Substitutions in a minibinder against small ribosomal subunit protein bS16

The target is small ribosomal subunit protein bS16.

Target sequence: MAVKIRLKRMGAKKSPFYRIVVADSRSPRDGRFIETVGTYNPVAKPAEVKIDEELALKWLQTGAKPSDTVRNLFSSQGIMEKFHNAKQGK

Starting binder sequence: SSEVARELADVFRSMSPAVRRSVASQLLAAVRRGRREGNVGGANMQVIEENLKTADEETENQLDDLLALLDELEDRPEAIIDVLEEVLQ

Computed backbone of the complex, before any changes:
């Protein structure tokens, strides 16, 4: 089963806040998700990114594929570098 | 899917003509650049974040809708381009 990490809009319509969620790649955008690994507020100045690094790394190591947007967020937080180093160092 | 692409077009159609033209033009360039660089989602995200810096509340909501839809469509850049070209006509 393919698992993706993607953005999900927070509950209220017209909210600029996102959850970064782990979901089955075939789930609808507004469908069920497995869990939340962070939040993203693009309207904050500077843009606010809060990610549970250990949880994000766990999912990456199990093969979850981040969307391009999530990958950029993970990269901005150093998570992709840590993930790549862990794969190479093992 | 065509459903998400239709939603994308609808958001652009809800924008004022000036905002629609500006944002759609920026995204068209970004999607084409992102395809060349293998990072469509990142290129689109950069456009959205830049536009959010100066957006009023209504435009913020529209840009937020775009970000979510563009994230879902990032692996289908031709669908994004088709919508952008359509709304720029």
């Amino acid at each position: 089963m393919a698992v993706k990490i993607r953005l999900k809009r927070m509950g209220a319509k017209k909210s600029p806040f996102y959850r970064i969620v782990v979901a089955d790649s075939r789930s609808p955008r507004d469908g069920r998700f497995i869990e939340t690994v962070g939040t993203y507020n693009p309207v904050a100045k500077p843009a606010e990114v809060k990610i549970d690094e250990e949880l994000a790394l766990k999912w990456l190591q199990t093969g979850a594929k981040p969307s391009d947007t999530v990958r950029n967020l993970f990269s901005s937080q150093g998570i992709m570098e840590k993930f790549h180093n862990a794969k190479q160092g093992k | 899917s065509s459903e998400v692409a239709r939603e994308l077009a609808d958001v652009f159609r809800s924008m004022s003509p000036a905002v629609r033209r500006s944002v759609a033009s920026q995204l068209l360039a970004a999607v084409r650049r992102g395809r060349r660089e293998g990072n469509v989602g990142g290129a689109n995200m950069q456009v959205i974040e830049e536009n959010l810096k100066t957006a009023d509340e209504e435009t913020e909501n529209q840009l937020d809708d775009l970000l979510a839809l563009l994230d879902e469509l990032e692996d289908r850049p031709e669908a994004i381009i088709d919508v952008l070209e359509e709304v720029l006509q």

All structures and outcomes below are computed predictions, plausible but not confirmed by measurement.

The first design carries D65W and E74H in binder helix 4 and is a poorer predicted binder than the starting sequence. Originally, D65 forms a salt bridge with target R9, while E74 lies against target S67 and D68 and hydrogen bonds to the D68 backbone. The variant cannot be placed reliably on the target, possibly because it lacks these carboxylates. The starting sequence remains the working design.

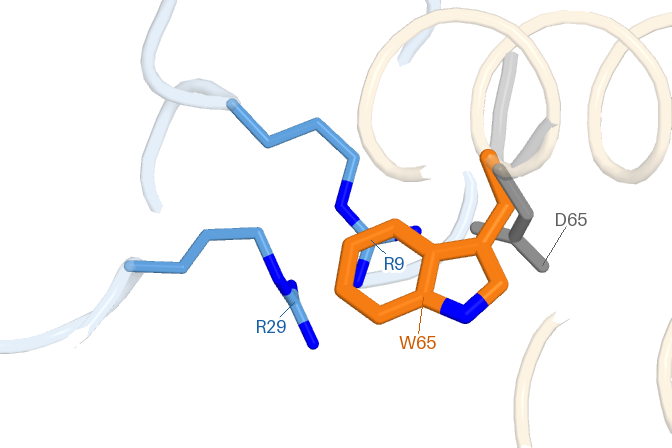
Binder substitution D65W near target R9 and R29, with the variant overlaid on the earlier pose, the old side chain in gray, the new one in orange and target residues in blue. The close-ups each come from a single predicted structure, whose polar contacts are dashed; the text follows the consensus of the predictions, so the two can differ.

Combining E7W with E72D also gives a poorer predicted binder. E7 in helix 1 and E72 in helix 4 each form a salt bridge with target R29. Tryptophan removes a charge and aspartate shortens the reach of another, which may weaken the pairing, although no dependable complex emerges to show this.

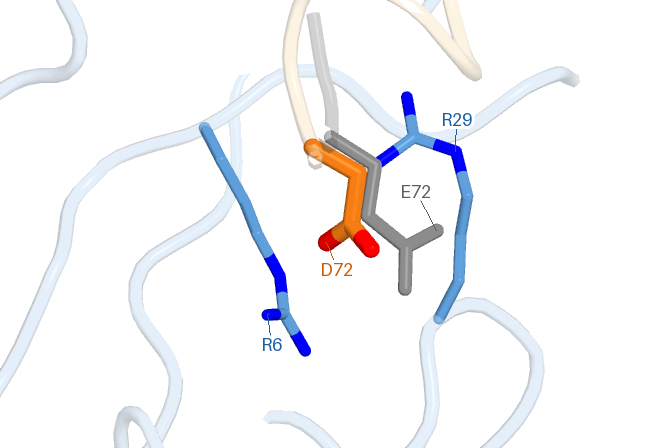
Binder substitution E72D with target R6 and R29.

With G41H and D71S, the design is a poorer predicted binder, and its placement is uncertain. The backbone of G41, in helix 3, hydrogen bonds to target D68. Binder D71, in helix 4, touches target L7 and hydrogen bonds to target S67 and T69. Histidine may crowd the close backbone approach, and serine may be too short to replace the aspartate.

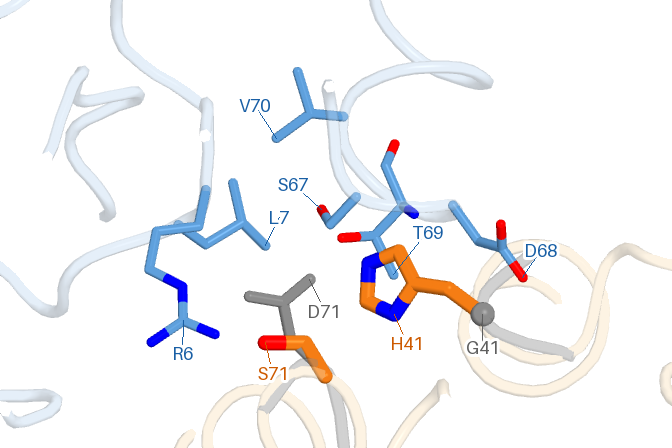
Binder substitutions D71S and G41H, overlaid on the earlier pose, with target L7, S67, D68 and T69.

The helix 4 pair L67N and E74M yields a poorer predicted binder. In the working design, L67 rests against target Y18 and P42, a largely nonpolar surface that should suit leucine better than asparagine. Methionine, meanwhile, lacks the carboxylate that E74 offers to the backbone of target D68. The new contacts cannot be assigned with confidence.

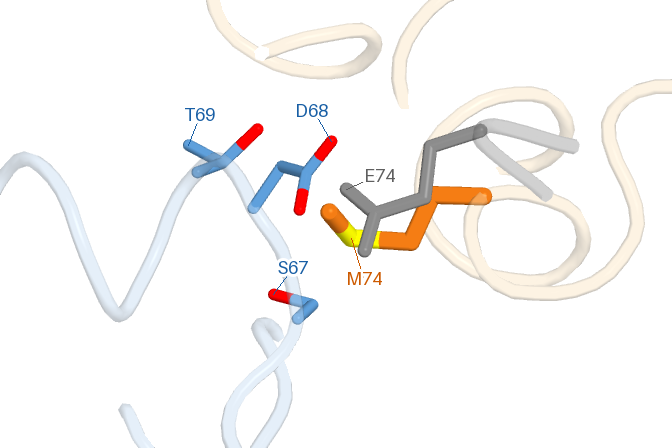
Binder substitution E74M beside target S67, D68 and T69.

A design bearing E7D and E74A is likewise a poorer predicted binder, with no well-defined binding mode. Aspartate may reach target R29 less easily than glutamate. Alanine removes the negative charge that E74 holds close to target D68, but also its capacity for side-chain hydrogen bonding. Any relief from repulsion appears insufficient to offset the combined losses.

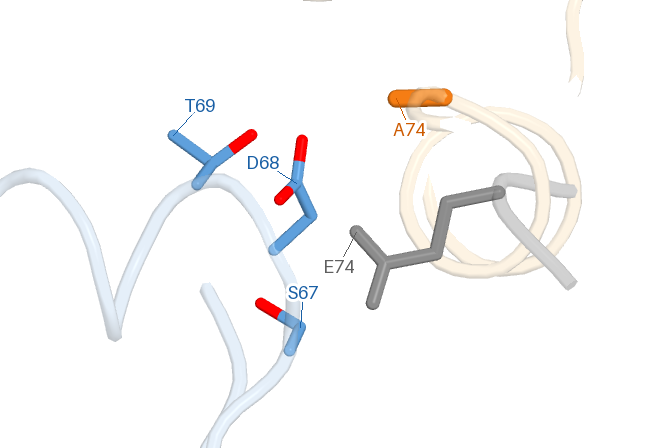
Binder substitution E74A with target S67, D68 and T69.

G41S together with D65G makes a poorer predicted binder. Serine adds a side chain where the binder backbone meets target D68, and glycine eliminates the salt bridge to target R9. Glycine may also destabilize helix 4. The modelled complex is too uncertain to distinguish these explanations.

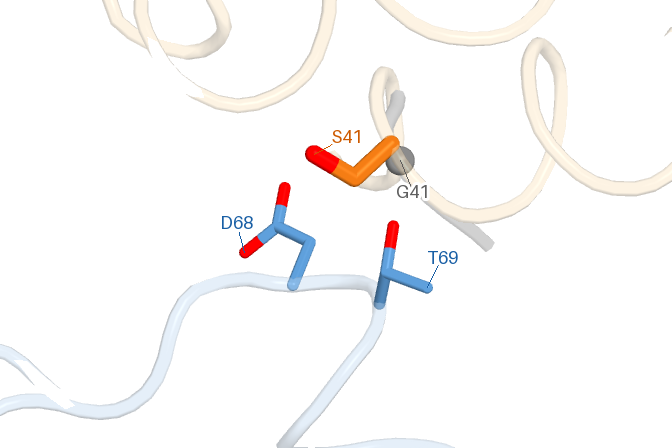
Binder substitution G41S next to target D68 and T69.

Introducing L52M and D64S produces a better predicted binder. In helix 3, M52 lies against target P42 and V43, as leucine does. In helix 4, S64 retains the contact with target P16 and the hydrogen bonding to target Y18, but no longer packs against Y18. Binder L67 also gains contact with target L7. A smaller, neutral residue at position 64 may let the helix settle more favorably, though the methionine could contribute too. Both substitutions enter the working design.

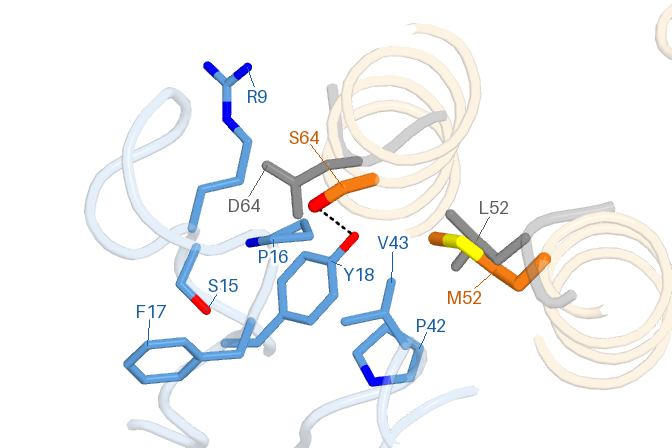
Binder substitutions D64S and L52M with target P16, Y18, P42 and V43.

On this background, L67N and E72R give a far poorer predicted binder, for which no reliable orientation is found. L67 now sits against target L7 and Y18, and asparagine would make that contact polar. Arginine at position 72 replaces a salt-bridge partner of target R29 with a like charge. Lost packing and added repulsion together could account for the large decline.

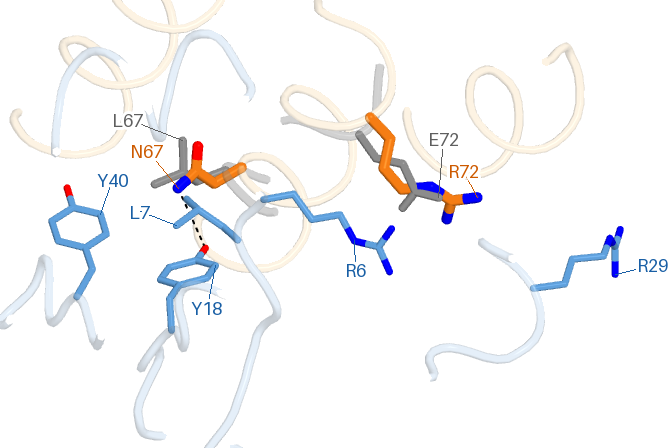
Binder substitutions L67N and E72R among target L7, Y18 and R29.

The design with N39D and N61L is a poorer predicted binder than the working design. N39, in a binder loop, hydrogen bonds to target N72, whereas N61 in helix 4 only grazes target A12 and P16. An aspartate in the loop might be repelled by nearby target D68, but the variant's position is too uncertain to establish a cause.

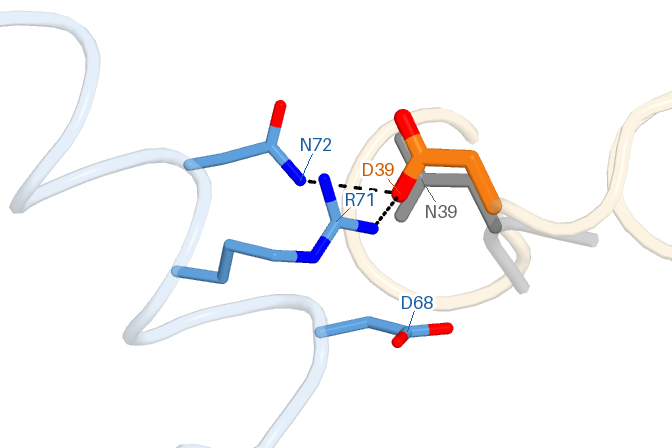
Binder substitution N39D near target D68, R71 and N72.

A far poorer predicted binder results from M45Q and D71K. M45, in helix 3, covers a patch formed by target Y40, T69, N72 and L73. Binder D71 hydrogen bonds to target S67 and T69 and to the backbone of target L7. No credible complex is obtained. Glutamine is probably too polar for the methionine's site, and lysine, longer and oppositely charged, cannot accept hydrogen bonds as aspartate does.

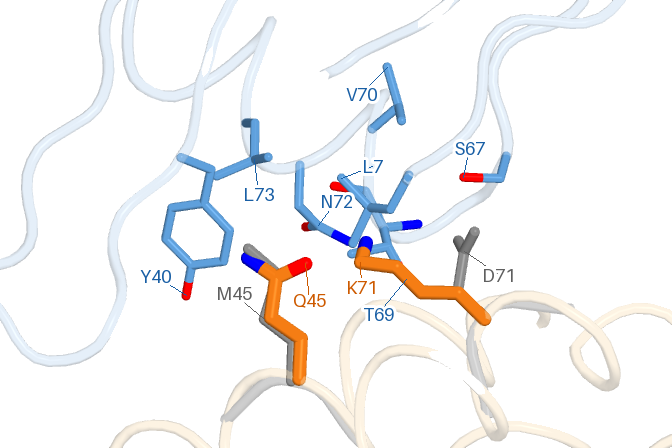
Binder substitutions D71K and M45Q, overlaid on the earlier pose, with target L7, Y40, S67, T69, N72 and L73.

Pairing E7I with D71S leads to a poorer predicted binder whose contacts remain unresolved. Isoleucine cannot maintain the salt bridge to target R29, and a serine hydroxyl is unlikely to reproduce the hydrogen bonding of D71 to target L7, S67 and T69. Either loss may be responsible.

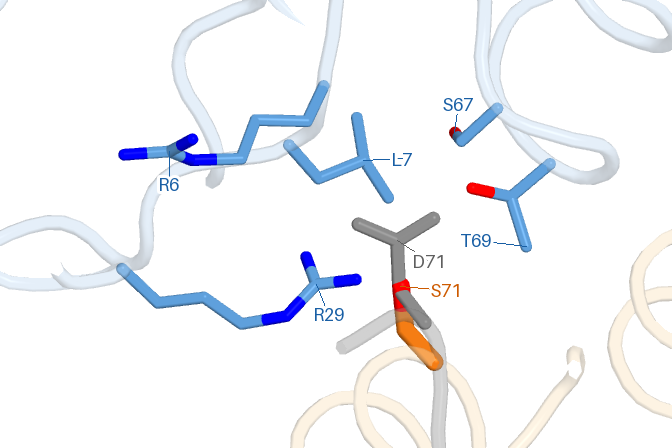
Binder substitution D71S with target L7, S67 and T69.

E7A and M52F make the design a poorer predicted binder. The salt bridge from position 7 to target R29 is again removed, and a rigid ring replaces the flexible methionine lying on target P42 and V43. Phenylalanine may fit there less well, but without a trustworthy complex its effect cannot be separated from that of the lost charge.

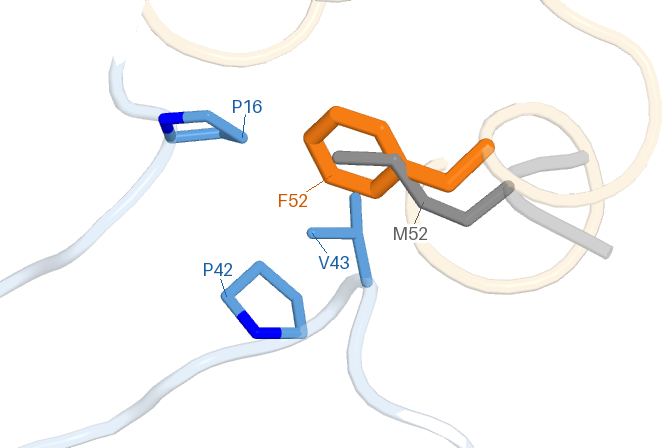
Binder substitution M52F beside target P16, P42 and V43.

With E49D and A68S, the result is again a poorer predicted binder, and its docking is ambiguous. E49, in helix 3, both lies against and hydrogen bonds to target Y40, which the shorter aspartate may struggle to reach. A68, in helix 4, touches target R9 and Y18, where a serine hydroxyl could be partly buried while adding little packing.

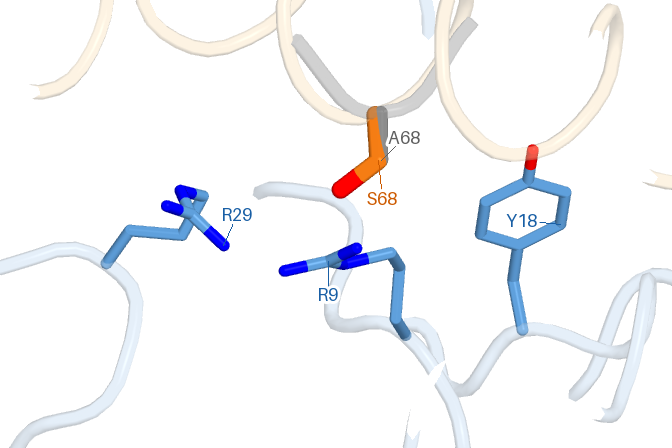
Binder substitution A68S with target R9, Y18 and R29.

The combination of S64A and E74D is a far better predicted binder. A64 gives up the side-chain hydrogen bond to target Y18 but keeps the backbone one, and it contacts target R9 as well as P16. D74 preserves the contacts with target S67 and D68, adds hydrogen bonds to the backbone and side chain of target T69, and no longer holds its charge close to that of D68. Elsewhere, binder N61 gains a backbone hydrogen bond to target R9, and binder D71 loses its bond to target T69.

The shorter acid appears well suited to the start of this target helix, since backbone amides at such sites are free to donate hydrogen bonds. Alanine also favors helical structure more than serine does, so the gain cannot be assigned to either substitution alone. Both are carried into the working design.

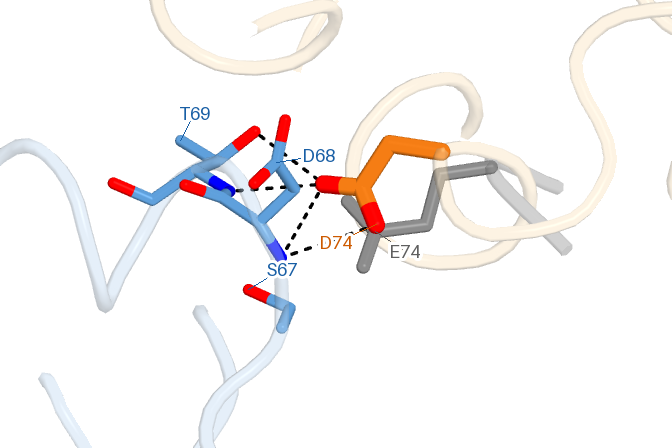
Binder substitution E74D with target S67, D68 and T69.

Adding N61A and A64V gives a poorer predicted binder. A61 loses the hydrogen bonds to target R9 and only brushes target K13. V64 keeps the backbone bond to target Y18 and the contact with target P16, but leans on Y18 instead of R9. Binder E57 gains contact with target K14, and binder E60 forms a salt bridge with target K45. However, binder E49 leaves target P42, and binder D74 comes close to the like charge of target D68. These changes suggest a shifted interface with a looser hold on target R9.

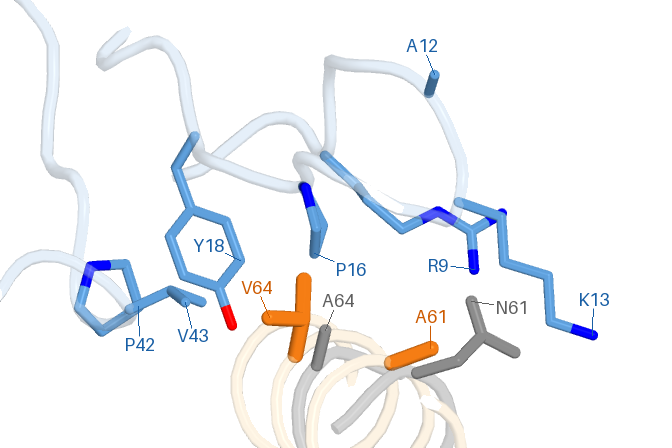
Binder substitutions A64V and N61A near target R9, K13, P16 and Y18.

The design containing G38N and E57W is a far poorer predicted binder. G38, in a binder loop, makes a backbone hydrogen bond to target R71, whereas N38 has no persistent partner. E57, in helix 4, has only marginal contact with target K13 and K14, but W57 lies against target S25, indicating a different binding arrangement. The loop may need glycine's flexibility, or tryptophan may favor another surface.

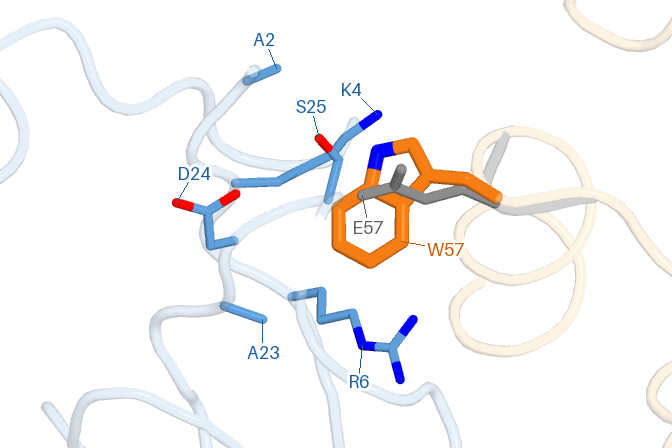
Binder substitution E57W, with the old binder overlaid on the new pose, near target K4, R6, D24 and S25.

E60Q and A68L, both in helix 4, yield a better predicted binder. Q60 rests on target V43 just as glutamate does. Whereas A68 by this stage only skims target Y18 and R29, L68 packs against target L7, K8, R9 and R29. Binder N61 loses its backbone hydrogen bond to target R9. Leucine plausibly fills space along the nonpolar portions of these target residues, although neutralizing position 60 may also help. The working design takes both substitutions.

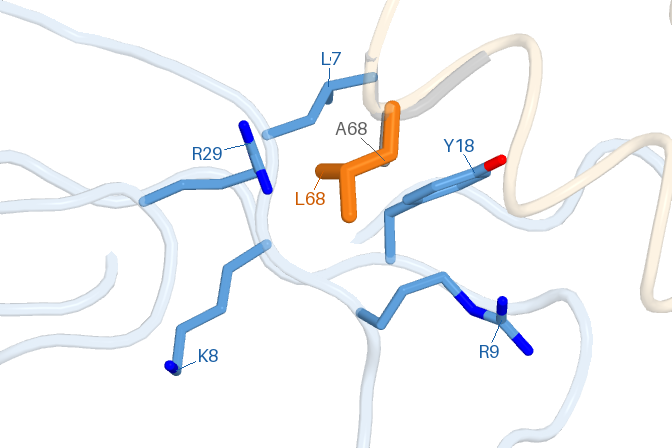
Binder substitution A68L among target L7, K8, R9, Y18 and R29.

The best design overall carries L52M, E60Q, D64A, A68L and E74D. It is a far better predicted binder than the starting sequence, and its interface is modelled with confidence.

Final binder sequence: SSEVARELADVFRSMSPAVRRSVASQLLAAVRRGRREGNVGGANMQVIEENMKTADEETQNQLADLLLLLDELDDRPEAIIDVLEEVLQ

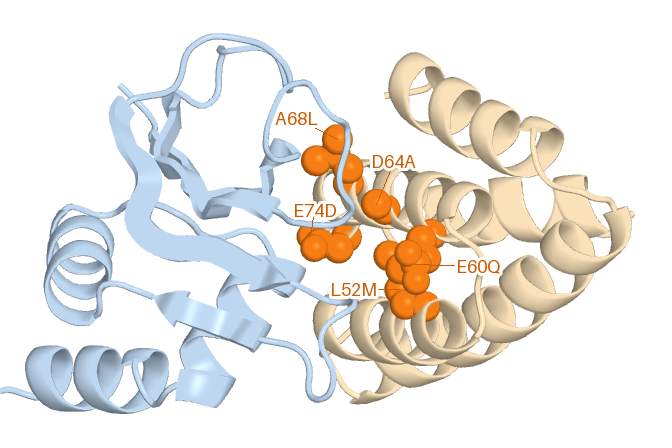
The whole final complex, with the target in pale blue, the binder in pale orange and side chains that differ from the start as orange spheres.

Against this target, the predictions favor nonpolar packing bordered by well-placed acids. On binder helix 4, this means leucine at 67 against target L7 and Y18, leucine at 68 along target L7 to R9 and R29, and a small residue at 64 beside target P16. Acids at binder positions 7 and 72 pair with target R29, while binder D65 and N61 engage target R9. Aspartates at 71 and 74 supply hydrogen bonds around target S67 to T69. On helix 3, M45 and E49 meet target Y40, and M52 joins binder Q60 on target V43. The binder segment around N39 and G41 bonds to target D68, R71 and N72.

The predictions disfavor removing or reversing those acidic charges, placing polar residues at binder positions 45, 67 or 68, and replacing the glycines at 38 and 41. Designs with aromatic rings at 52 or 57, a shorter acid at 49, a nonpolar residue at 61 or valine at 64 are also poorer predicted binders. Because every design changes a pair of residues, each single-position preference remains an inference.